# Side-chain replacements in a nanobody modelled against a DUF3168 protein

The target was a DUF3168 domain-containing protein, possibly represented here by a single domain. The site lay mainly on its helices and an adjoining loop, where hydrophobic side chains sit among charged ones. The binder was a 112-residue nanobody (VHH). All structures and binding effects below were computed, and confirming them would take experiments.

Target sequence: MDPQQEIFTELRARLLRLFPNSVYDGALPDASTPYPFLYLGESTADDDANKSAVFGEVTQSVHVWMADVKKRGTLSSMMLDVKKVARAINRTKNFQWQVSGIHQTILPDKTTKTPLLHGVVEMTFSFS

Starting nanobody: EVQLVESGGGLVQAGGSLRLSCVASGITVSNSLLAWYRQPPGNERDWVATIVLSMPLYADSVKGRFTVSRDNAKNTLYLQMNSLEPEDTATYYCWDLESDIWGQGTLVTVSS

Computed backbone of the complex, before any changes:
């Protein structure tokens, strides 16, 4: 039973069901990929046990890139969509889940020829 | 309890139009992440359109012909389908992300 893999797989499946052609993981997609797109990025997992329950947390990031730097409001709304997807996940095969924290950042991204907006939604999922 | 009930399907000639409805209870359509899928006879369910907080999205095969929208007063999701083609023949389902519930489906048959 692997909570880090379970929550990753469930989050990816739900995002793909809403955004079938725009969700990536592993290597970043190539330069021809249409914007906006979502990328499941870094993940960490911590587990703990106490007298009552198993427990732990998985932090999973979702990145959103948008090609038009003037569309900050649309980026912000798409980050809200990601958060609603995450908060809807209450159970996977072996664990129950609750989002216990979210940290989000919006940055300009000038690493490409055309400037992009880059949103990061870092979500902590508590499991038991 | 969440329920989604689709209606508005029927037989239509190619080039025609239909509007499908998905009436929701147990969720508020204005604040929900919702999608239309369709299942052609003998095939798997295929994505058609999504309505989320940021923007509506469409499968390439329906872009420019189909429009998804909400009517918040009636708690209803719509799919307006124009310029219908025989390849659009399918049972159409609405789906709610939060509850992971599908409706029962409504059949659309497009004749040539």
């Amino acid at each position: 039973m692997d909570p880090q893999q379970e929550i990753f797989t469930e989050l990816r499946a739900r995002l793909l069901r809403l955004f079938p052609n725009s969700v990536y993981d592993g290597a970043l997609p190539d330069a021809s990929t249409p914007y906006p797109f979502l990328y499941l990025g870094e993940s960490t997992a911590d587990d703990d046990a106490n007298k009552s329950a198993v427990f732990g947390e998985v932090t999973q990031s979702v990145h959103v890139w948008m090609a038009d730097v003037k569309k900050r409001g649309t980026l912000s709304s798409m980050m809200l969509d990601v958060k609603k997807v995450a908060r809807a996940i209450n159970r996977t095969k072996n664990f129950q889940w609750q989002v216990s924290g979210i940290h989000q950042t919006i940055l300009p991204d000038k690493t490409t020829k055309t400037p992009l907006l880059h949103g990061v939604v870092e979500m902590t999922f508590s499991f038991s | 309890e969440v329920q989604l009930v689709e209606s508005g399907g029927g037989l239509v000639q190619a080039g025609g139009s239909l509007r499908l409805s998905c009436v929701a209870s147990g969720i508020t359509v204005s604040n929900s992440l919702l999608a239309w899928y369709r299942q052609p006879p003998g095939n798997e369910r295929d994505w058609v359109a999504t309505i989320v907080l940021s923007m509506p999205l469409y499968a390439d095969s329906v872009k420019g012909r189909f429009t998804v929208s909400r009517d918040n007063a009636k708690n209803t999701l719509y799919l307006q389908m124009n310029s219908l083609e025989p390849e659009d023949t399918a049972t159409y389902y609405c789906w709610d992300l939060e509850s992971d519930i599908w409706g029962q489906g409504t059949l659309v048959t497009v004749s040539s």

Residues were numbered sequentially along each chain, without an antibody numbering scheme. Every replacement was made in the nanobody, and each mutant was compared with the parent sequence, meaning the best design up to that point.

## The CDR loops along the target helices

The first mutant, L97Y/E98K, altered CDR3. L97 had lain against target L18 and V85, with a backbone hydrogen bond to target R14, while E98 only grazed target A88. The modelled interface deteriorated sharply, and the starting sequence was kept. No reliable binding pose emerged. Tyrosine may have been too bulky for the leucine's hydrophobic niche, although the charge reversal could also have contributed.

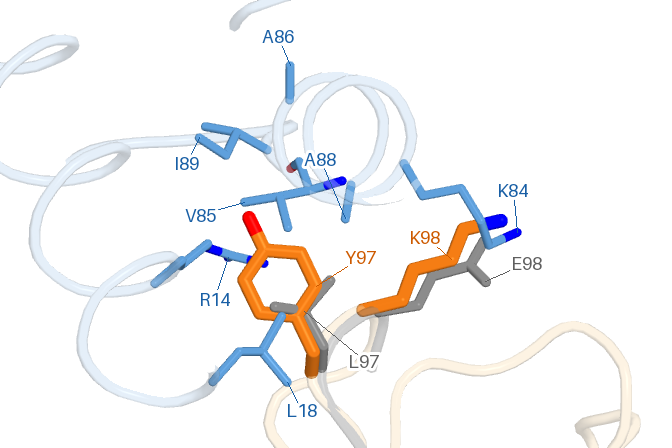
L97Y/E98K laid onto the parent's pose near target R14, L18, V85 and A88, with old side chains gray, new ones orange and target residues blue. The close-ups each come from a single predicted structure, whose polar contacts are dashed; the discussion ignores those that don't recur across predictions.

L33G/M55I changed a CDR1 leucine that rested on target L18, D81 and K84, and a CDR2 methionine that touched target P36. It was predicted to be very harmful and was dropped. The complex could not be modelled with confidence, plausibly because glycine left no side chain to cover target L18.

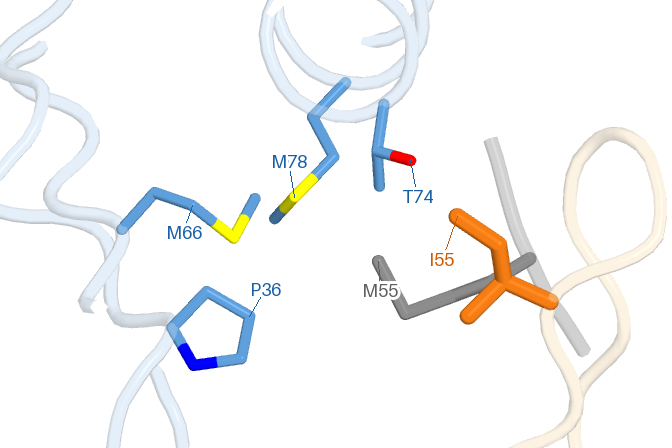
M55I beside target P36, M66, T74 and M78.

In N31D/L53F, the original residues were N31 of CDR1, whose backbone hydrogen-bonded to target K84, and L53 of CDR2, which lay over target D81 and K84 with a backbone bond to D81. This mutant outperformed the starting design in silico and became the parent. Both backbone bonds survived, D31 added a salt bridge to target K84, and F53 extended to target L80. Binder L97 also reached target K84. Charge pairing and wider nonpolar contact were both plausible sources of the gain.

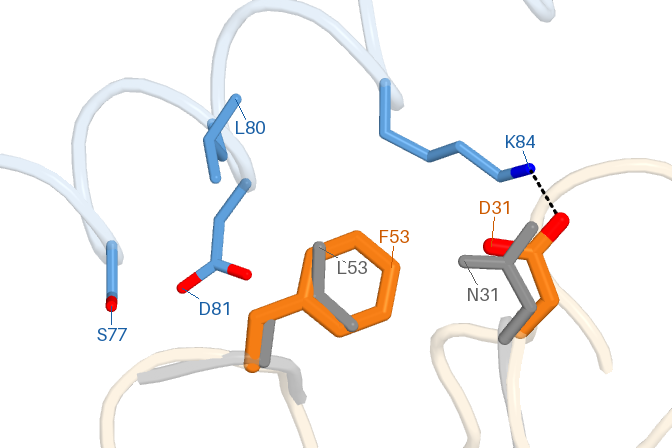
N31D/L53F with target S77, L80, D81 and K84.

M55L/E98M replaced M55, by then only brushing target P36 and T74, and E98, which in this parent formed a salt bridge with target K84. The pair was expected to reduce affinity greatly and was not kept. With no dependable pose to inspect, the cause remained unclear. Loss of the salt bridge and poor accommodation of a branched side chain at 55 were both possible.

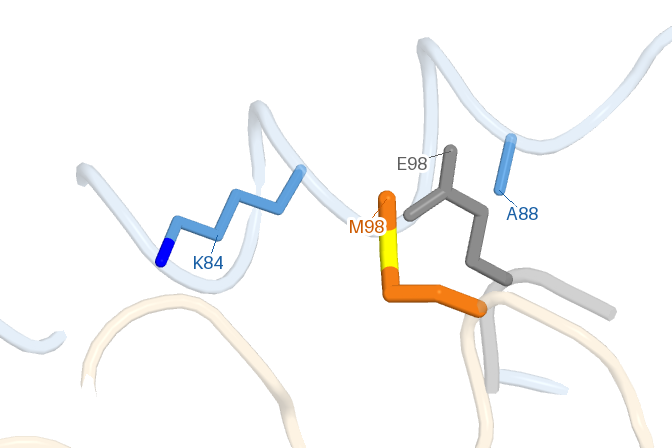
E98M next to target K84 and A88.

L34F/E98K combined a replacement at CDR1 residue L34, marginally in contact with target L18, with reversal of the charge that paired E98 with target K84. The modelled interface improved, and both replacements were carried forward. Neither new residue made much contact: F34 skimmed target L18 and K98 skimmed target A88. Binder D100, however, gained packing and a salt bridge with target R14, while approaching the like-charged target E10. Binder D31 lost its salt bridge, and F53 its packing on target D81.

The benefit therefore seemed indirect, perhaps a repositioning of CDR3. The result also showed that the acid at 98 was dispensable, and made L97Y the likelier cause of the first mutant's decline.

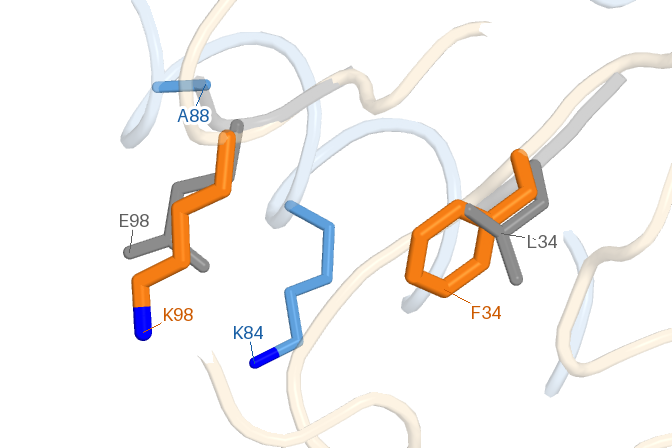
L34F/E98K, with target K84 and A88 drawn.

## The surface around target L18, D81 and K84

L33F/F53Y enlarged two neighbors of target K84. L33 also touched target L18 and D81, and F53 held a backbone bond to D81. The combination was predicted to be harmless but no better, so the parent stayed. F33 kept the leucine's contacts and added target V85, Y53 lay across target L80, D81 and K84, and binder V52 touched target L18. There was apparently room for both rings, without any net benefit from the extra contact.

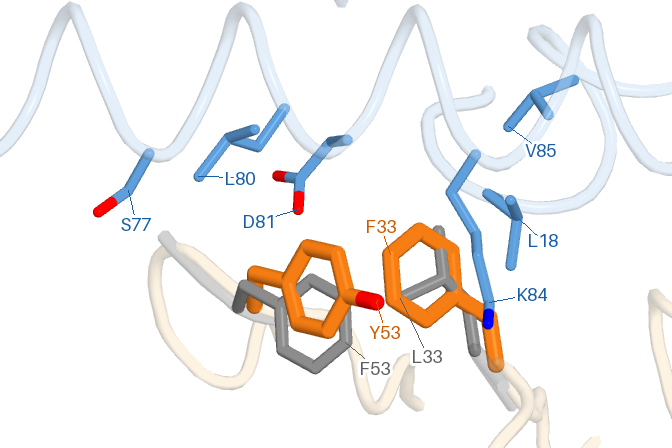
L33F/F53Y among target L18, L80, D81, K84 and V85.

L33I/F34M exchanged the leucine on target L18, D81 and K84 for its isomer, and the phenylalanine at the fringe of target L18 for methionine. It underperformed by a wide margin in silico and was discarded. No trustworthy pose was obtained. Isoleucine branches closer to the backbone than leucine and may have fitted poorly, but losing the ring at 34 could equally have unsettled the loop.

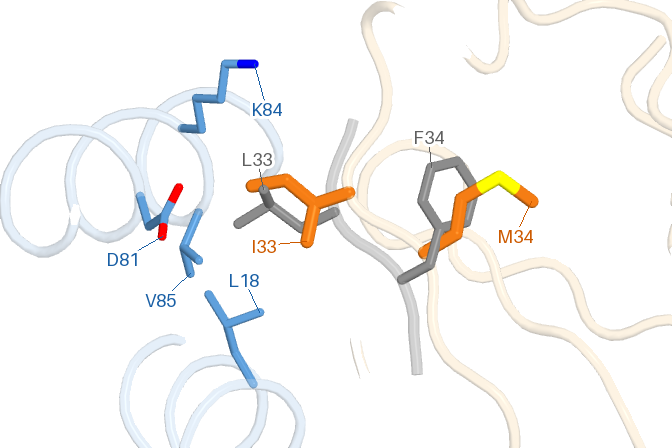
L33I/F34M facing target L18, D81, K84 and V85.

F53L/M55G restored leucine where F53 had touched target K84 and bonded through its backbone to target D81. It also removed the side chain of M55, which no longer had a stable partner. These replacements were expected to enhance affinity, and the mutant became the parent. L53 covered target L80, D81 and K84 with the backbone bond intact, and binder V52 settled on target L18, while G55 made no lasting contact. Similar contacts had brought no gain in L33F/F53Y, so glycine may have eased the CDR2 turn, though its effect was not isolated.

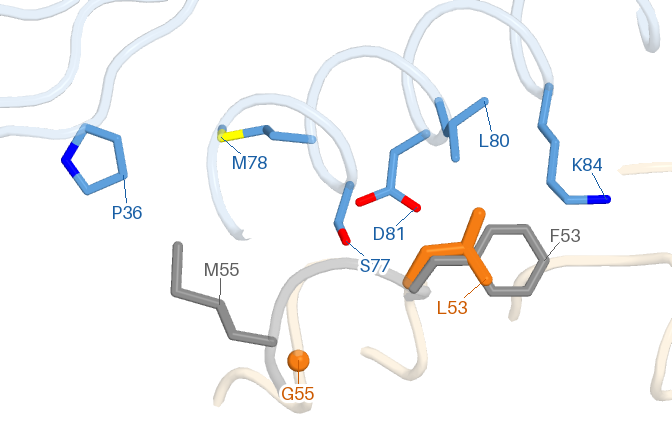
F53L/M55G near target P36, M78, L80, D81 and K84.

## CDR2 between target F19 and D81

S54G/L57F involved two CDR2 residues. S54 had sat against target S77 and M78, hydrogen-bonding to target D81 through both backbone and side chain, and L57 had rested on target F19. The modelled interface was essentially unchanged, and the parent was retained. G54 preserved only the backbone bond, whereas F57 spread over target F19, P36 and M78. Binder L53 gained target S77 and L97 lost target L18. Gains and losses may have cancelled.

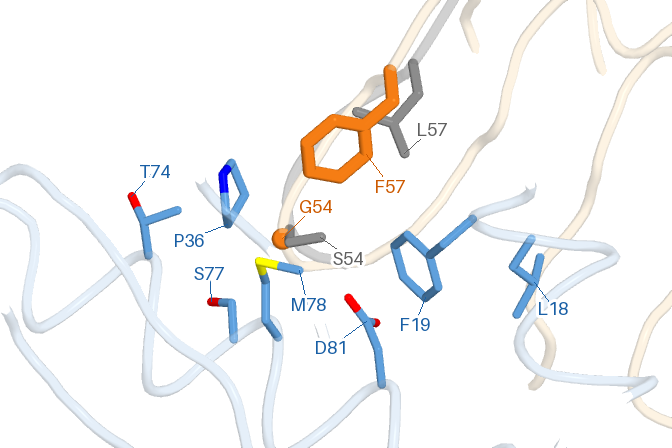
S54G/L57F with target F19, P36, S77, M78 and D81.

V52G/S54D removed the valine that touched target L18, F19 and D81, and put an acid in place of the serine bonded to D81. This was expected to hurt and was not adopted. G52 scarcely reached target D81. D54 lost both bonds to it, instead hydrogen-bonding to target T74 and lying against T74 and S77. Lost hydrophobic packing and repulsion between the two aspartates were likely explanations.

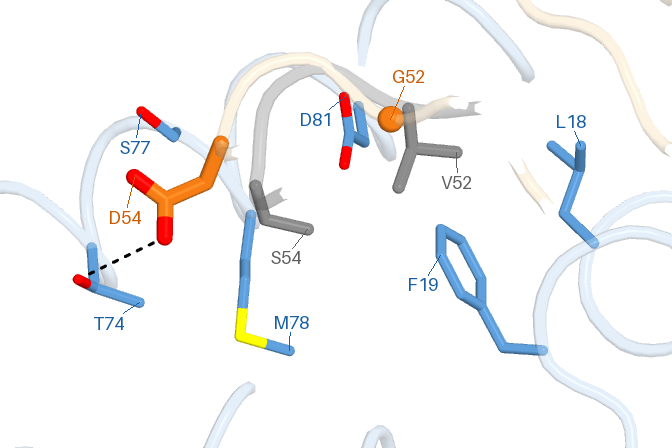
V52G/S54D near target L18, F19, T74, S77 and D81.

L33A/S54D paired the same replacement of the serine at target D81 with shortening of the leucine on target L18, D81 and K84. Affinity was predicted to fall, so the parent stood. A33 touched only target L18, and D54 only target S77. Binder D31 lost its backbone bond to target K84, and L53 its packing there. Aspartate again failed to bond to target D81, consistent with charge repulsion, although the smaller residue at 33 probably mattered too.

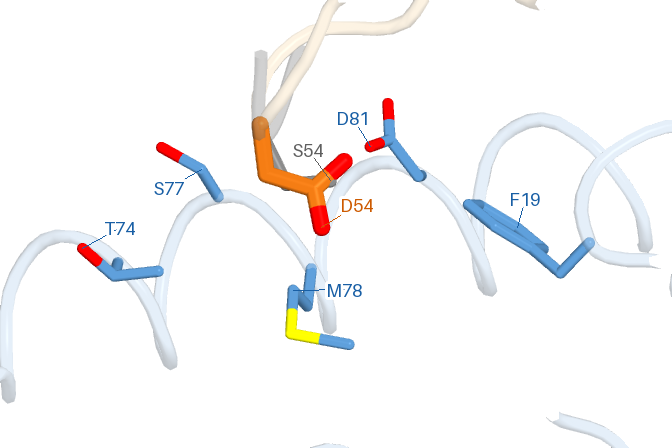
S54D beside target T74, S77, M78 and D81.

L53Y/L57M replaced the leucine covering target L80, D81 and K84 and the one on target F19. The mutant matched the parent in silico without displacing it. Y53 retained the contacts and backbone bond and added target S77, while M57 stayed on target F19. Both positions appeared to accept varied side chains.

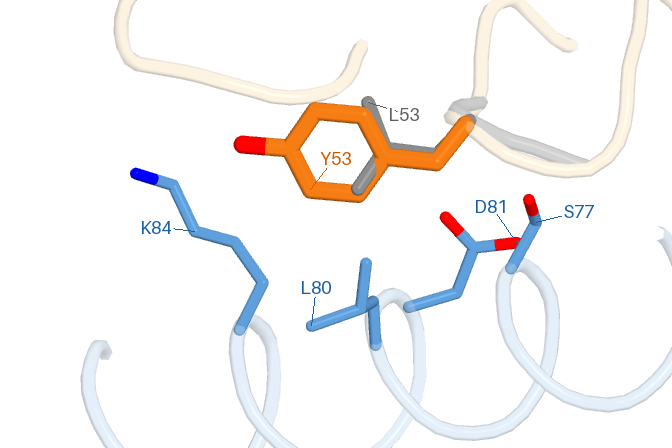
L53Y over target S77, L80, D81 and K84.

L53A/L57F changed the same leucines, trimming the one on target L80, D81 and K84 and enlarging the one on target F19. It was expected neither to help nor to hurt, and the parent remained. A53 kept just its backbone bond to target D81, binder D31 lost its bond to target K84, and F57 touched target F19 and M78. Either side-chain packing at 53 mattered little or F57 compensated for its loss.

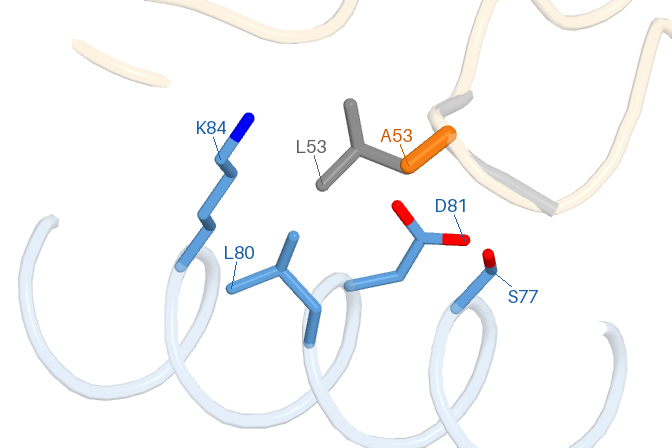
L53A with target S77, L80, D81 and K84.

## CDR1 and the flanking loops

L33W/L53H placed rings at two leucines that shared target D81 and K84, with L33 also on target L18 and L53 on target L80. The modelled interface deteriorated, and the mutant was set aside. W33 touched target L18 and K84, and H53 touched target S77 and L80. Neither lay against target D81, although the backbone bond from 53 persisted. Since position 53 had tolerated both small and aromatic residues, an oversized tryptophan was the more probable cause.

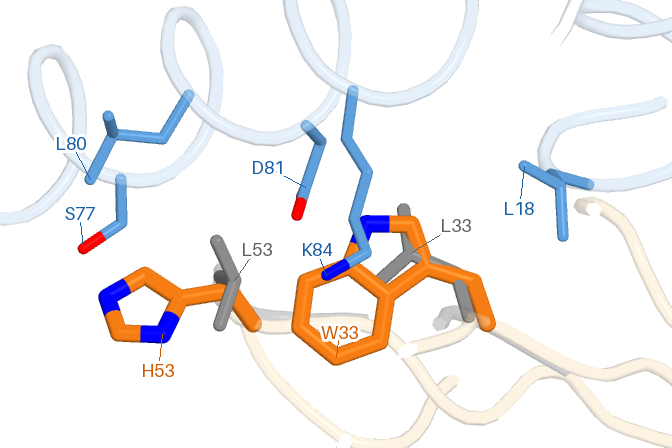
L33W/L53H among target L18, S77, L80, D81 and K84.

L33N/D100E made the residue on target L18, D81 and K84 polar, and lengthened the CDR3 acid that formed salt bridges with target R14 and R17. The pair was predicted to be harmful and was not carried forward. N33 kept target L18 and hydrogen-bonded to target D81, but binder residues 31, 33 and 53 all lost contacts with target K84. E100 paired with target R14 alone and remained near target E10. The new hydrogen bond apparently did not offset these losses.

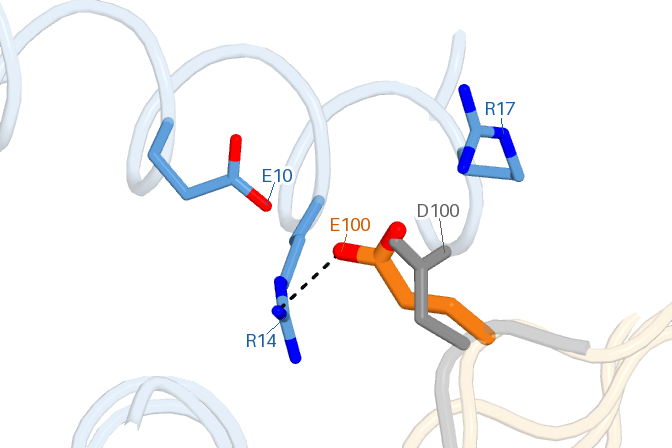
D100E with target E10, R14 and R17.

L53Y/S54G replaced the adjacent residues whose backbones bonded to target D81. L53 had also covered target L80, D81 and K84, and S54 had touched target S77 and M78 and offered its hydroxyl to D81. No real change in affinity was expected, and the parent was kept. Y53 lay on target S77, L80 and D81, and both backbone bonds survived. This second neutral result with G54 suggested that the serine hydroxyl was dispensable.

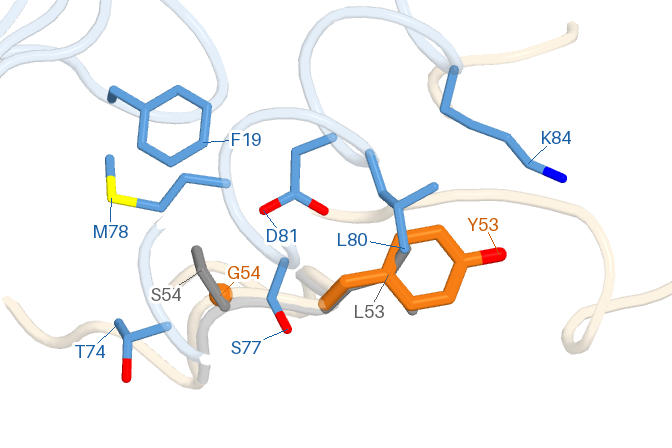
L53Y/S54G along target S77, M78, L80, D81 and K84.

L33V/S54F shortened the leucine on target L18, D81 and K84 and introduced a ring at the serine beside target S77, M78 and D81. It underperformed in silico and was dropped. F54 kept the backbone bond and reached target P36, M66, T74 and M78, but V33 touched only target L18, which binder L97 no longer contacted. The added peripheral packing seemingly could not make up for a looser center.

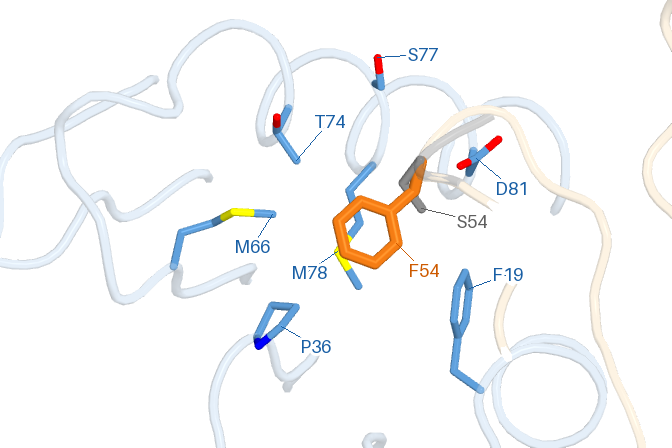
S54F near target P36, M66, T74, M78 and D81.

F34L/L57V returned leucine to position 34, at the edge of target L18, and shortened the residue on target F19. The replacements were expected to reduce affinity, leaving the parent in place. Local contacts looked the same, but binder L97 lost target K84, and D100 lost its packing and salt bridge with target R14. Those R14 contacts had arrived with L34F/E98K, suggesting that F34 helped to position CDR3, although a contribution from V57 could not be excluded.

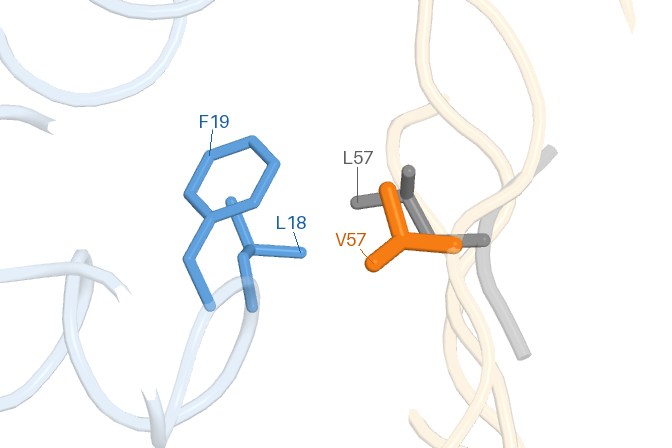
L57V beside target L18 and F19.

## The interface as a whole

The best design overall came from the F53L/M55G mutant. It differed from the start by N31D/L34F/M55G/E98K, with position 53 back at leucine. Its pose was modelled with confidence, and it far outperformed the starting nanobody in silico.

Final nanobody: EVQLVESGGGLVQAGGSLRLSCVASGITVSDSLFAWYRQPPGNERDWVATIVLSGPLYADSVKGRFTVSRDNAKNTLYLQMNSLEPEDTATYYCWDLKSDIWGQGTLVTVSS

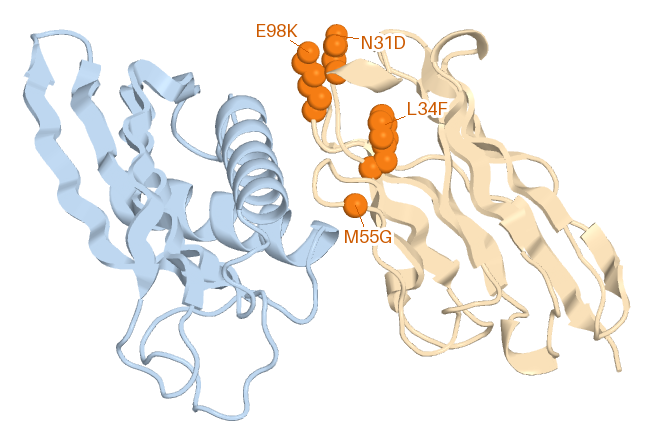
The final complex, with the target pale blue, the binder pale orange and side chains that differ from the start shown as orange spheres.

The predictions favored a hydrophobic cover over target L18, supplied by binder L33, V52, W95 and L97. Around it, binder Y37 and T50 hydrogen-bonded to the backbone of target R17 and L18, and binder W47 rested on target P20. Leucine suited position 33, with phenylalanine the only alternative seen in a mutant that held its ground. A short acid at binder position 100 could pair with both target R14 and R17.

Target D81 was best met by backbone hydrogen bonds from binder positions 53 and 54, with serine or glycine at 54. Side chains at 53 were largely interchangeable, and leucine, methionine or phenylalanine at 57 served against target F19. The favored design also carried D31, F34, G55 and K98, whose side chains made little direct contact and may have acted through loop shape.

Because replacements came in pairs, individual penalties remained inferences. With that caveat, the predictions argued against small, polar, β-branched or very large residues at binder position 33, glycine at 52, aspartate or phenylalanine at 54, leucine or isoleucine at 55, tyrosine at 97 and loss of the ring at 34. Additional contacts alone were no assurance of a better modelled interface.